User: An isoleucine in a loop stands out at this mostly helical site on an HPt domain-containing protein from Gimesia. These are the starting sequences.

Target: MSNSNTTNKAGQWHLIDGGRILDMAIGDTDFLAELIDLFLSIVPEQMCEISLAIERKDAATLAITAHGFKGTVANYTKAEPYLLLQELEDLGKSNRLQEASISYVELENEMQELISELNMFMAQVCH

Minibinder: MSPKKQMVFELLKVVIKLAKQLREAGNPSKFARELYELYAKGLEKKVKEAGVSPEEVLEMAKTI

In silico complex, binder last:
């Protein structure tokens, strides 16, 4: 049950808040893994929908999808992935799709880092 | 309250909150439904593990 790495110590995690994530699972690491797996299962679909909205210049869909995905990501991080989704939502609301493409590329990179951190976090708290 | 019963209580708070959100949404997302179902399953598991009776779960719920 002990989780020496559940608090967000300075420099250990760039993106996630380990203490918040473990609290979300009520200290149950098996349940934590199920919650993270559910989140990871929706990431490809959400990223694809954002990319298609940008490609199709669909500002309304961009804003709506980024908003919803931002809320889901907020469970795990308020760092770059969250901030980029907020930026994408705002760009959709202002119909500035050229800038959205740049933000999307940055989001792709930051989302891969978030996935990596979540996998590493699970490995530490489950083993 | 024992650690196992405390986990039941915390899970129960989350399940009640999510159930209210689903009821109020009208057309909840797939993620929202799956999240609720996952927490509900987790609650059932912890209730069984903690030996908490249905009556005790109801009493916990009244405090929320």
């Amino acid at each position: 049950m002990s989780n020496s790495n559940t608090t967000n110590k300075a420099g250990q995690w760039h993106l996630i808040d380990g203490g918040r994530i473990l609290d979300m699972a009520i200290g149950d690491t098996d349940f934590l893994a199920e919650l993270i797996d559910l989140f990871l299962s929706i990431v490809p679909e959400q990223m694809c929908e954002i990319s298609l909205a940008i490609e199709r210049k669909d500002a309304a869909t961009l804003a709506i999808t980024a908003h919803g995905f931002k809320g889901t990501v907020a469970n795990y991080t308020k760092a770059e992935p969250y901030l980029l989704l907020q930026e994408l939502e705002d760009l959709g609301k202002s119909n500035r799709l050229q800038e959205a493409s740049i933000s999307y590329v940055e989001l792709e990179n930051e989302m891969q880092e978030l996935i990596s951190e979540l996998n590493m976090f699970m490995a530490q708290v489950c083993h | 309250m024992s650690p196992k019963k405390q986990m039941v209580f915390e899970l129960l708070k989350v399940v009640i909150k999510l159930a209210k959100q689903l009821r109020e949404a009208g057309n909840p997302s797939k993620f929202a439904r799956e999240l609720y179902e996952l927490y509900a399953k987790g609650l059932e598991k912890k209730v069984k593990e903690a030996g908490v009776s249905p009556e005790e779960v109801l009493e916990m719920a009244k405090t929320i």

How do they meet?

Model: That loop residue, target I26, meets M7 and L11 on the binder's first helix. The second helix lies against a largely hydrophobic patch that includes target F31, L35, L38 and I42. Both chains have an F31, E34, L35 and L38, so I specify the chain; changes are always in the binder. All structures and outcomes here are computed by a model that predicts and scores interfaces, and none is confirmed by experiment.

User: The first trial is G42A, in the second helix, where glycine makes no steady target contact. What happens?

Model: The change is predicted to boost binding, and this design becomes the baseline. A42 packs against target F31. Its methyl group probably fills a small gap beside the ring, and alanine also favors a helix more than glycine does.

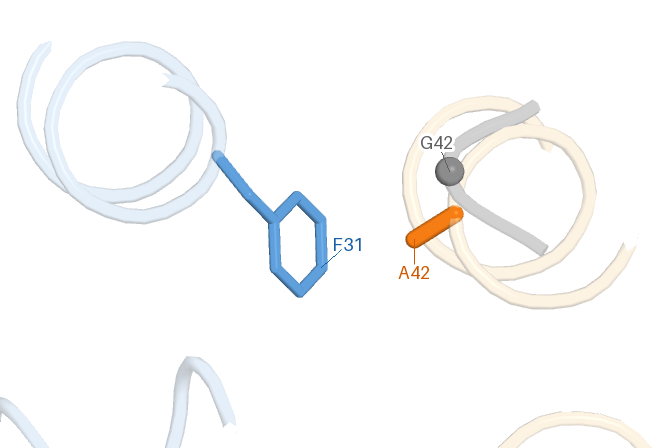
G42A beside target F31, with the old side chain in gray, the new one in orange and target residues in blue. Each close-up shows one of several predicted models, with close polar atoms joined by dashes; the text follows the consensus of the predictions, so the two can differ.

User: Binder F31, in the same helix, rests on target L38, I42 and T72. What does F31M do?

Model: It is expected to reduce affinity, so the baseline stands. M31 keeps target L38 and I42 but loses T72, and binder K46 leaves target I26. A flexible methionine likely covers this patch less well than a broad ring.

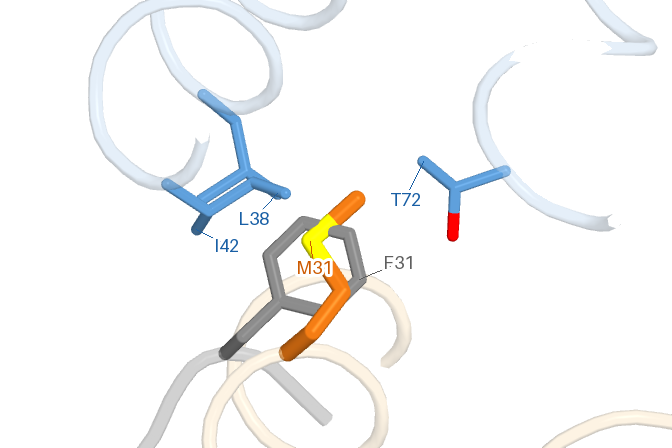
F31M with target L38, I42 and T72.

User: In the second helix, binder L35 touches target L38, while binder L38 touches target E34, L35 and L38. How does L35M/L38I fare?

Model: It is far inferior by the score. M35 shifts to target L35, while I38 meets target F31 and L38, giving up E34 and L35. Binder K46 again loses target I26. Both new residues are hydrophobic, so shape is the likely problem, though either change could be responsible.

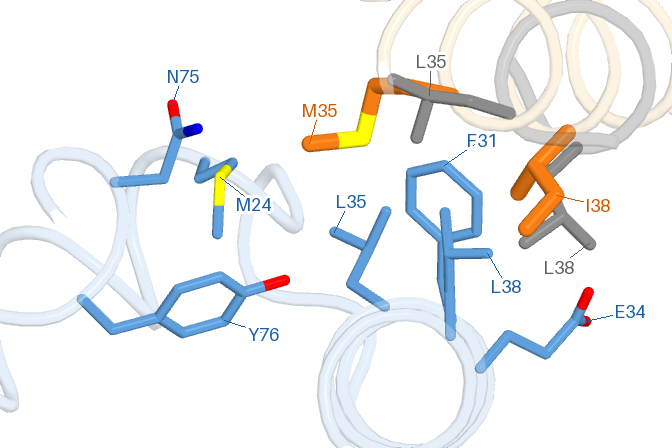
L35M/L38I amid target M24, F31, E34, L35, L38, N75 and Y76.

User: And L35M/L38M, replacing those same leucines that share target L38?

Model: The pair is predicted to diminish binding sharply. M38 keeps the leucine's partners and adds target F31, but M35 only grazes target M24, L35, L38 and N75, and binder K46 loses target I26. Loose packing by M35 could explain both trials, but L35M is never tested alone.

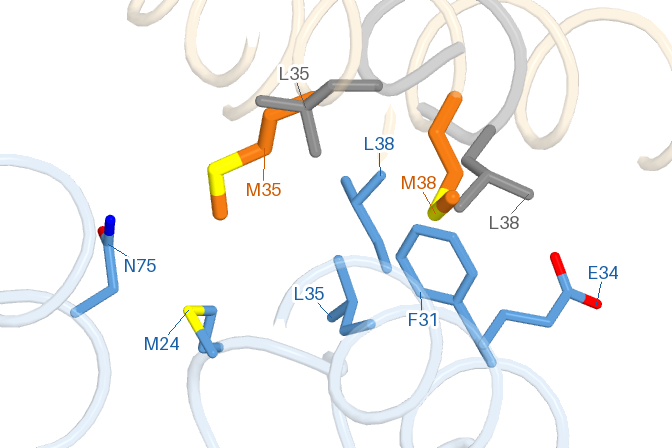
L35M/L38M amid target M24, F31, E34, L35, L38 and N75.

User: Binder K41, in the second helix, starts with a salt bridge to target E34 but only brushes it in the baseline. What about K41R?

Model: It is predicted to be neutral and is not kept. R41 has no steady target contact. The positive charge remains, and such a marginal contact probably leaves little to lose.

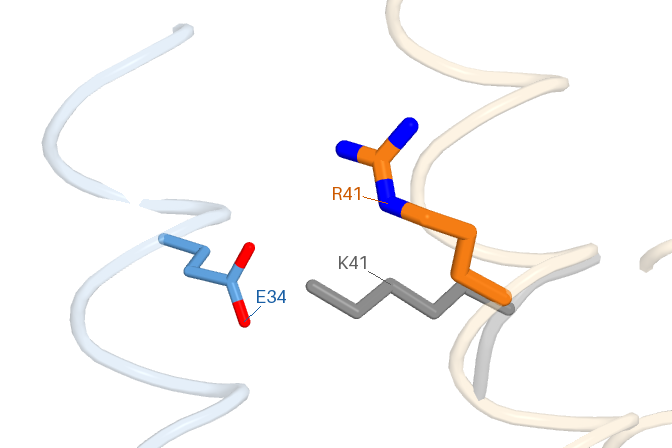
K41R near target E34.

User: L11R/L35Q alters both helices, at leucines that touch target I26 and target L38, respectively. What is the outcome?

Model: It is predicted to be strongly deleterious. The model cannot place the binder with confidence, so there are no new contacts to read. Charged or polar groups plausibly suit these hydrophobic partners poorly, but the two effects cannot be separated.

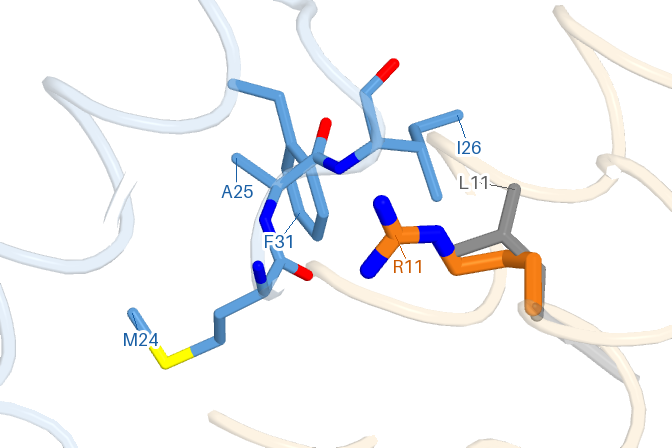
L11R overlaid on the earlier design's pose, with target M24, A25, I26 and F31.

User: In the first helix, binder M7 lies against target I26, and V14 has no steady target contact. How does M7I/V14P do?

Model: It is superior by the score, and both changes enter the baseline. I7 still touches target I26, and P14 makes no steady contact, so the contacts don't explain the gain. Isoleucine might fit the loop better, or proline, which usually disrupts helices, might reshape this one. Neither can be credited alone.

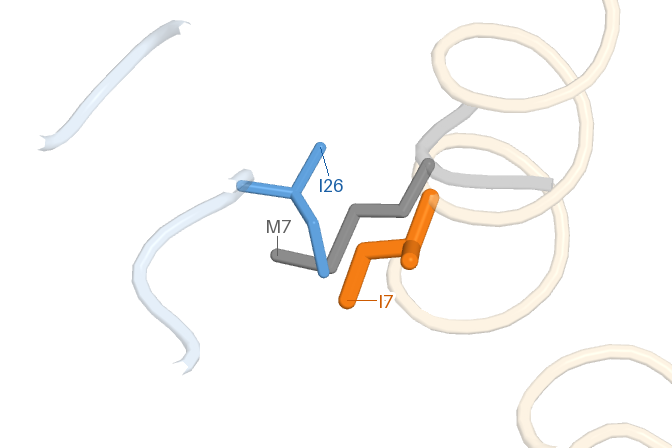
M7I beside target I26.

User: Binder Q21, farther along that helix, has no lasting contact with the target. Does Q21M matter?

Model: It is expected to leave affinity about the same, and Q21 stays. M21 makes no steady contact either, so its added hydrophobicity presumably has nothing to act on.

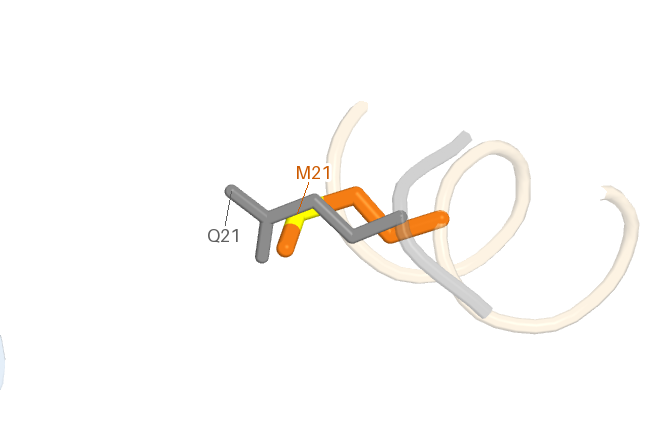
Q21M, with no target residue close enough to draw.

User: Binder F31 covers target L38, I42 and T72, and binder Y39, also in the second helix, sits on target F31 and L35. What comes of F31L/Y39F?

Model: Together they are expected to reduce affinity greatly. L31 keeps target L38 and I42 but misses T72, while F39 retains both of tyrosine's packing partners. The lost ring at 31 is a plausible cause, although the missing hydroxyl at 39 could also matter.

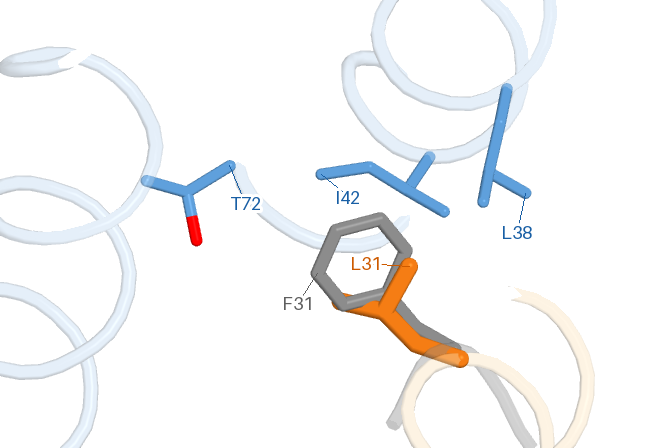
F31L with target L38, I42 and T72.

User: In the current baseline, binder L11 touches both target I26 and target F31. What does L11P do?

Model: Binding is predicted to diminish greatly, and no reliable pose emerges. Proline offers less hydrophobic reach and lacks the backbone NH that a helix uses for hydrogen bonding. Unlike position 14, this position touches the target directly, which may make a distortion costly.

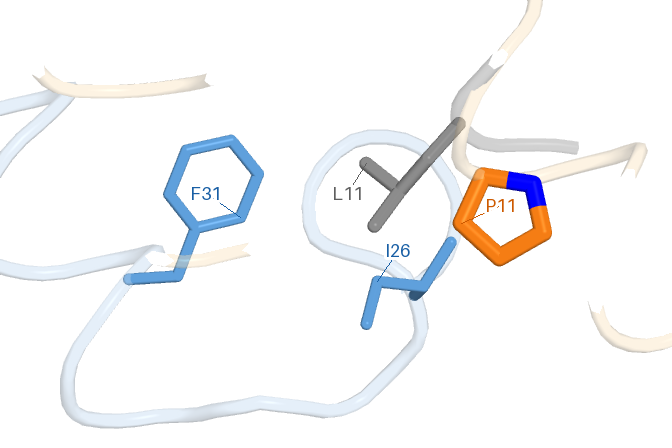
L11P superimposed on the earlier design's pose, with target I26 and F31.

User: How about F31H, putting a different ring where the binder meets target L38, I42 and T72?

Model: That design is far inferior by the score, and its placement on the target is uncertain. Histidine is aromatic but smaller and more polar than phenylalanine. Its nitrogens would probably be poorly satisfied against leucine and isoleucine.

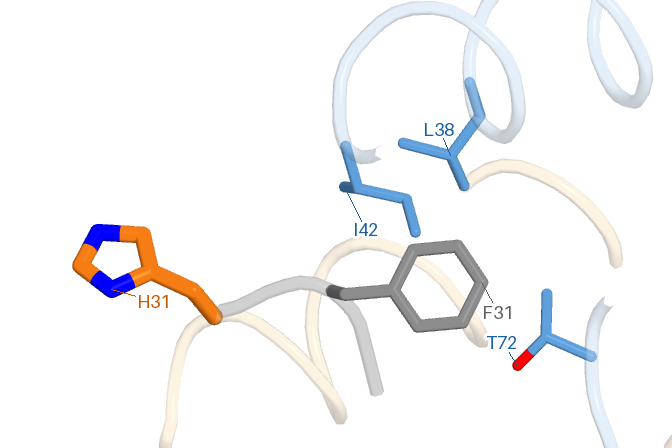
F31H laid onto the earlier design's pose, with target L38, I42 and T72.

User: Binder I7 rests against target I26 in the loop. What is the effect of I7F?

Model: The change is predicted to be highly deleterious, leaving no trustworthy pose. Both methionine and isoleucine are accommodated here, so a rigid, bulky ring may crowd the loop or the binder's own packing.

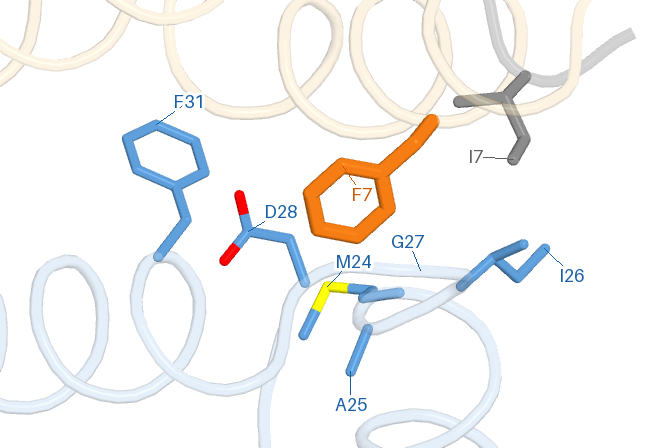
I7F near target M24, A25, I26, G27, D28 and F31.

User: What about F31L alone, at the binder position facing target L38, I42 and T72?

Model: It is expected to reduce affinity steeply. L31 touches all three residues, so the list of partners doesn't explain the drop. Alongside methionine and histidine, it suggests a need for a broad, flat, nonpolar surface. F31L could also account for the F31L/Y39F result, leaving the effect of Y39F unresolved.

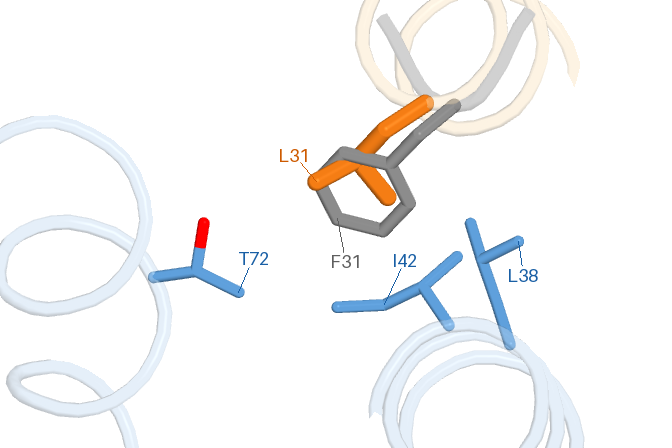
F31L alone, with target L38, I42 and T72.

User: Binder I7 touches target I26, and binder Y39 touches target F31 and L35. How does I7R/Y39R turn out?

Model: It is predicted to diminish binding severely, and the model finds no dependable arrangement. Both arginines bring charge to hydrophobic contacts, where shedding water is likely costly. Either or both may be to blame.

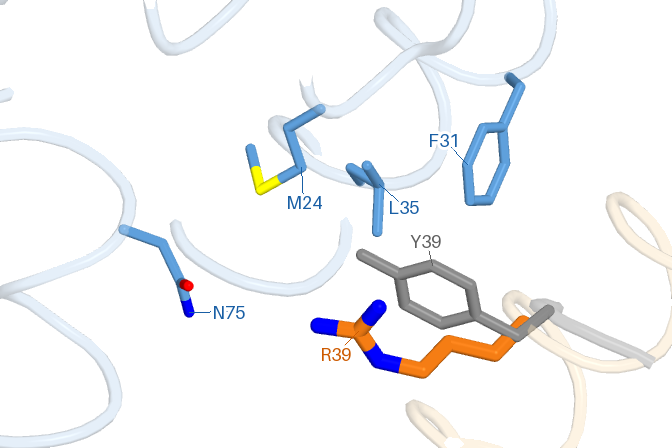
Y39R with target M24, F31, L35 and N75.

User: F31L/L38I replaces the binder's ring on target L38, I42 and T72, and its leucine on target E34, L35 and L38. What follows?

Model: By the score, it is far inferior to the baseline. L31 misses target T72, I38 keeps the leucine's partners and adds target F31, and binder K46 loses its salt bridge to target D28. Since F31L alone already brings a large predicted loss, this says little about L38I.

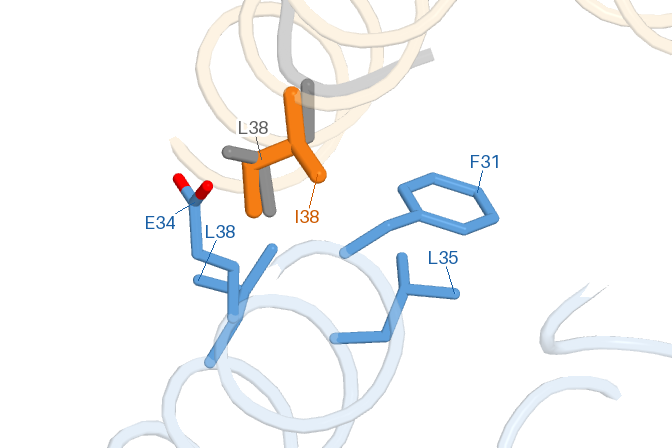
L38I with target F31, E34, L35 and L38.

User: Binder L35 leans on target L38. What happens with L35Y?

Model: It is predicted to be strongly deleterious, with no credible pose to inspect. Tyrosine may be too large for the space between the helices. Every tested replacement here, alone or paired, fares much worse, which suggests a close fit for leucine.

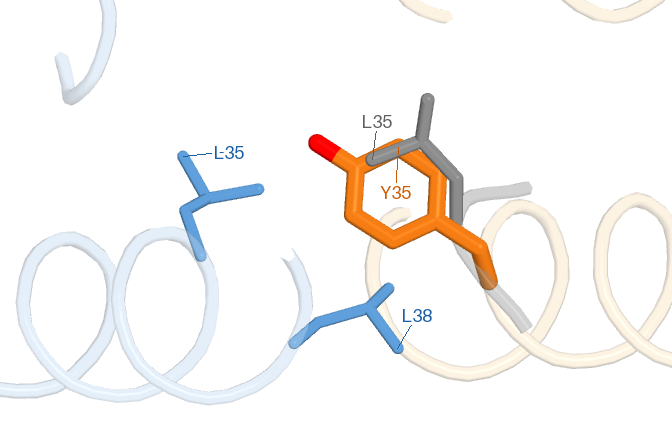
L35Y overlaid on the earlier design's pose, with target L35 and L38.

User: Binder E34, next door, also lies against target L38. How does E34Y compare?

Model: It is expected to reduce affinity, so E34 stays. Y34 touches the same target residue and gains no other, leaving the cause unclear. Glutamate may simply suit this spot better, since its carbon chain can pack while its charge faces water.

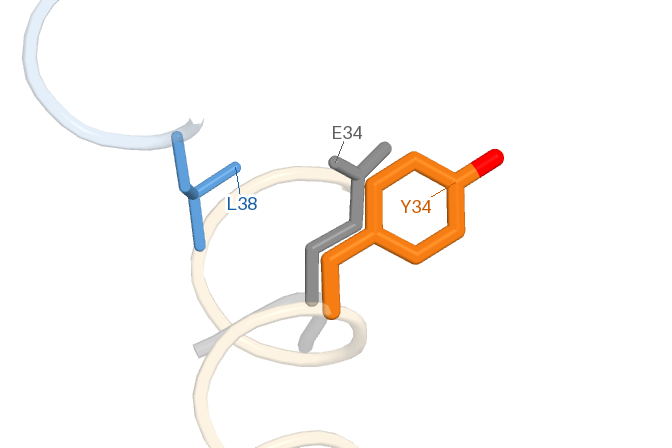
E34Y beside target L38.

User: Binder L11 contacts target I26 and F31. What does L11F do?

Model: It is expected to enhance affinity and becomes the baseline. F11 keeps both partners, and its larger ring probably fills the space between them better. Elsewhere, binder E10 gains contact with target I26, and Y39 regains the hydrogen bond to the target M24 backbone seen in the starting design. Binder I7 leaves target I26 and binder K45 loses a salt bridge to target D28, so the interface seems to resettle.

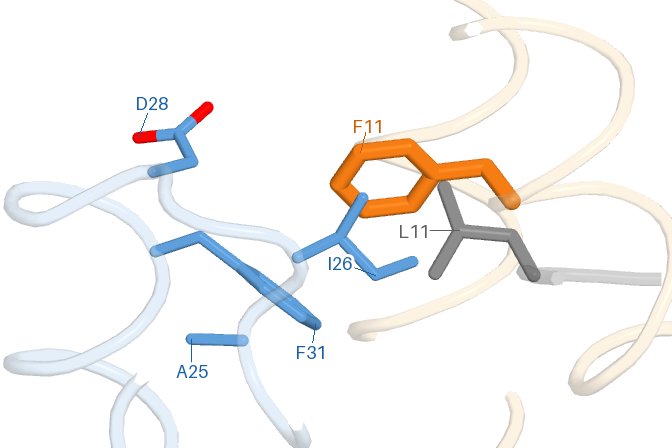
L11F with target A25, I26, D28 and F31.

User: Which design is best overall?

Model: The one carrying M7I/L11F/V14P/G42A. It is far superior to the start by the score, and its interface is modelled with confidence.

Final sequence: MSPKKQIVFEFLKPVIKLAKQLREAGNPSKFARELYELYAKALEKKVKEAGVSPEEVLEMAKTI

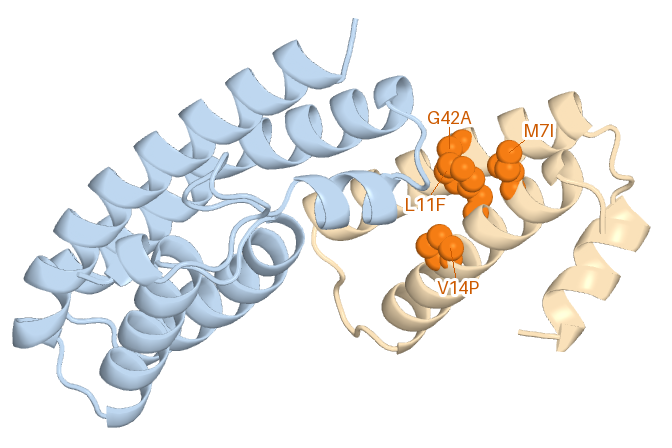
The final complex, with the target in pale blue, the binder in pale orange and side chains that differ from the start as orange spheres.

User: What does this target want from a binder?

Model: The predictions favor closely fitted hydrophobic side chains. On the binder, that means phenylalanine at 11 against target I26 and F31, phenylalanine at 31 across target L38, I42 and T72, and alanine at 42 against target F31. Leucine is favored at binder 35. Binder L38 and Y39 also carry the interface and are worth keeping, although they are only changed in pairs, as is true of the gain from I7 and P14.

Around that core, the predictions favor glutamate over tyrosine at binder 34. Binder K41 and K46 form modelled salt bridges with target E34 and D28, though arginine serves about equally at 41, as methionine does at the noncontacting position 21. They argue against polar or charged replacements at the hydrophobic contacts, proline at 11, bulky rings at 7 or 35, and giving up the phenylalanine at 31.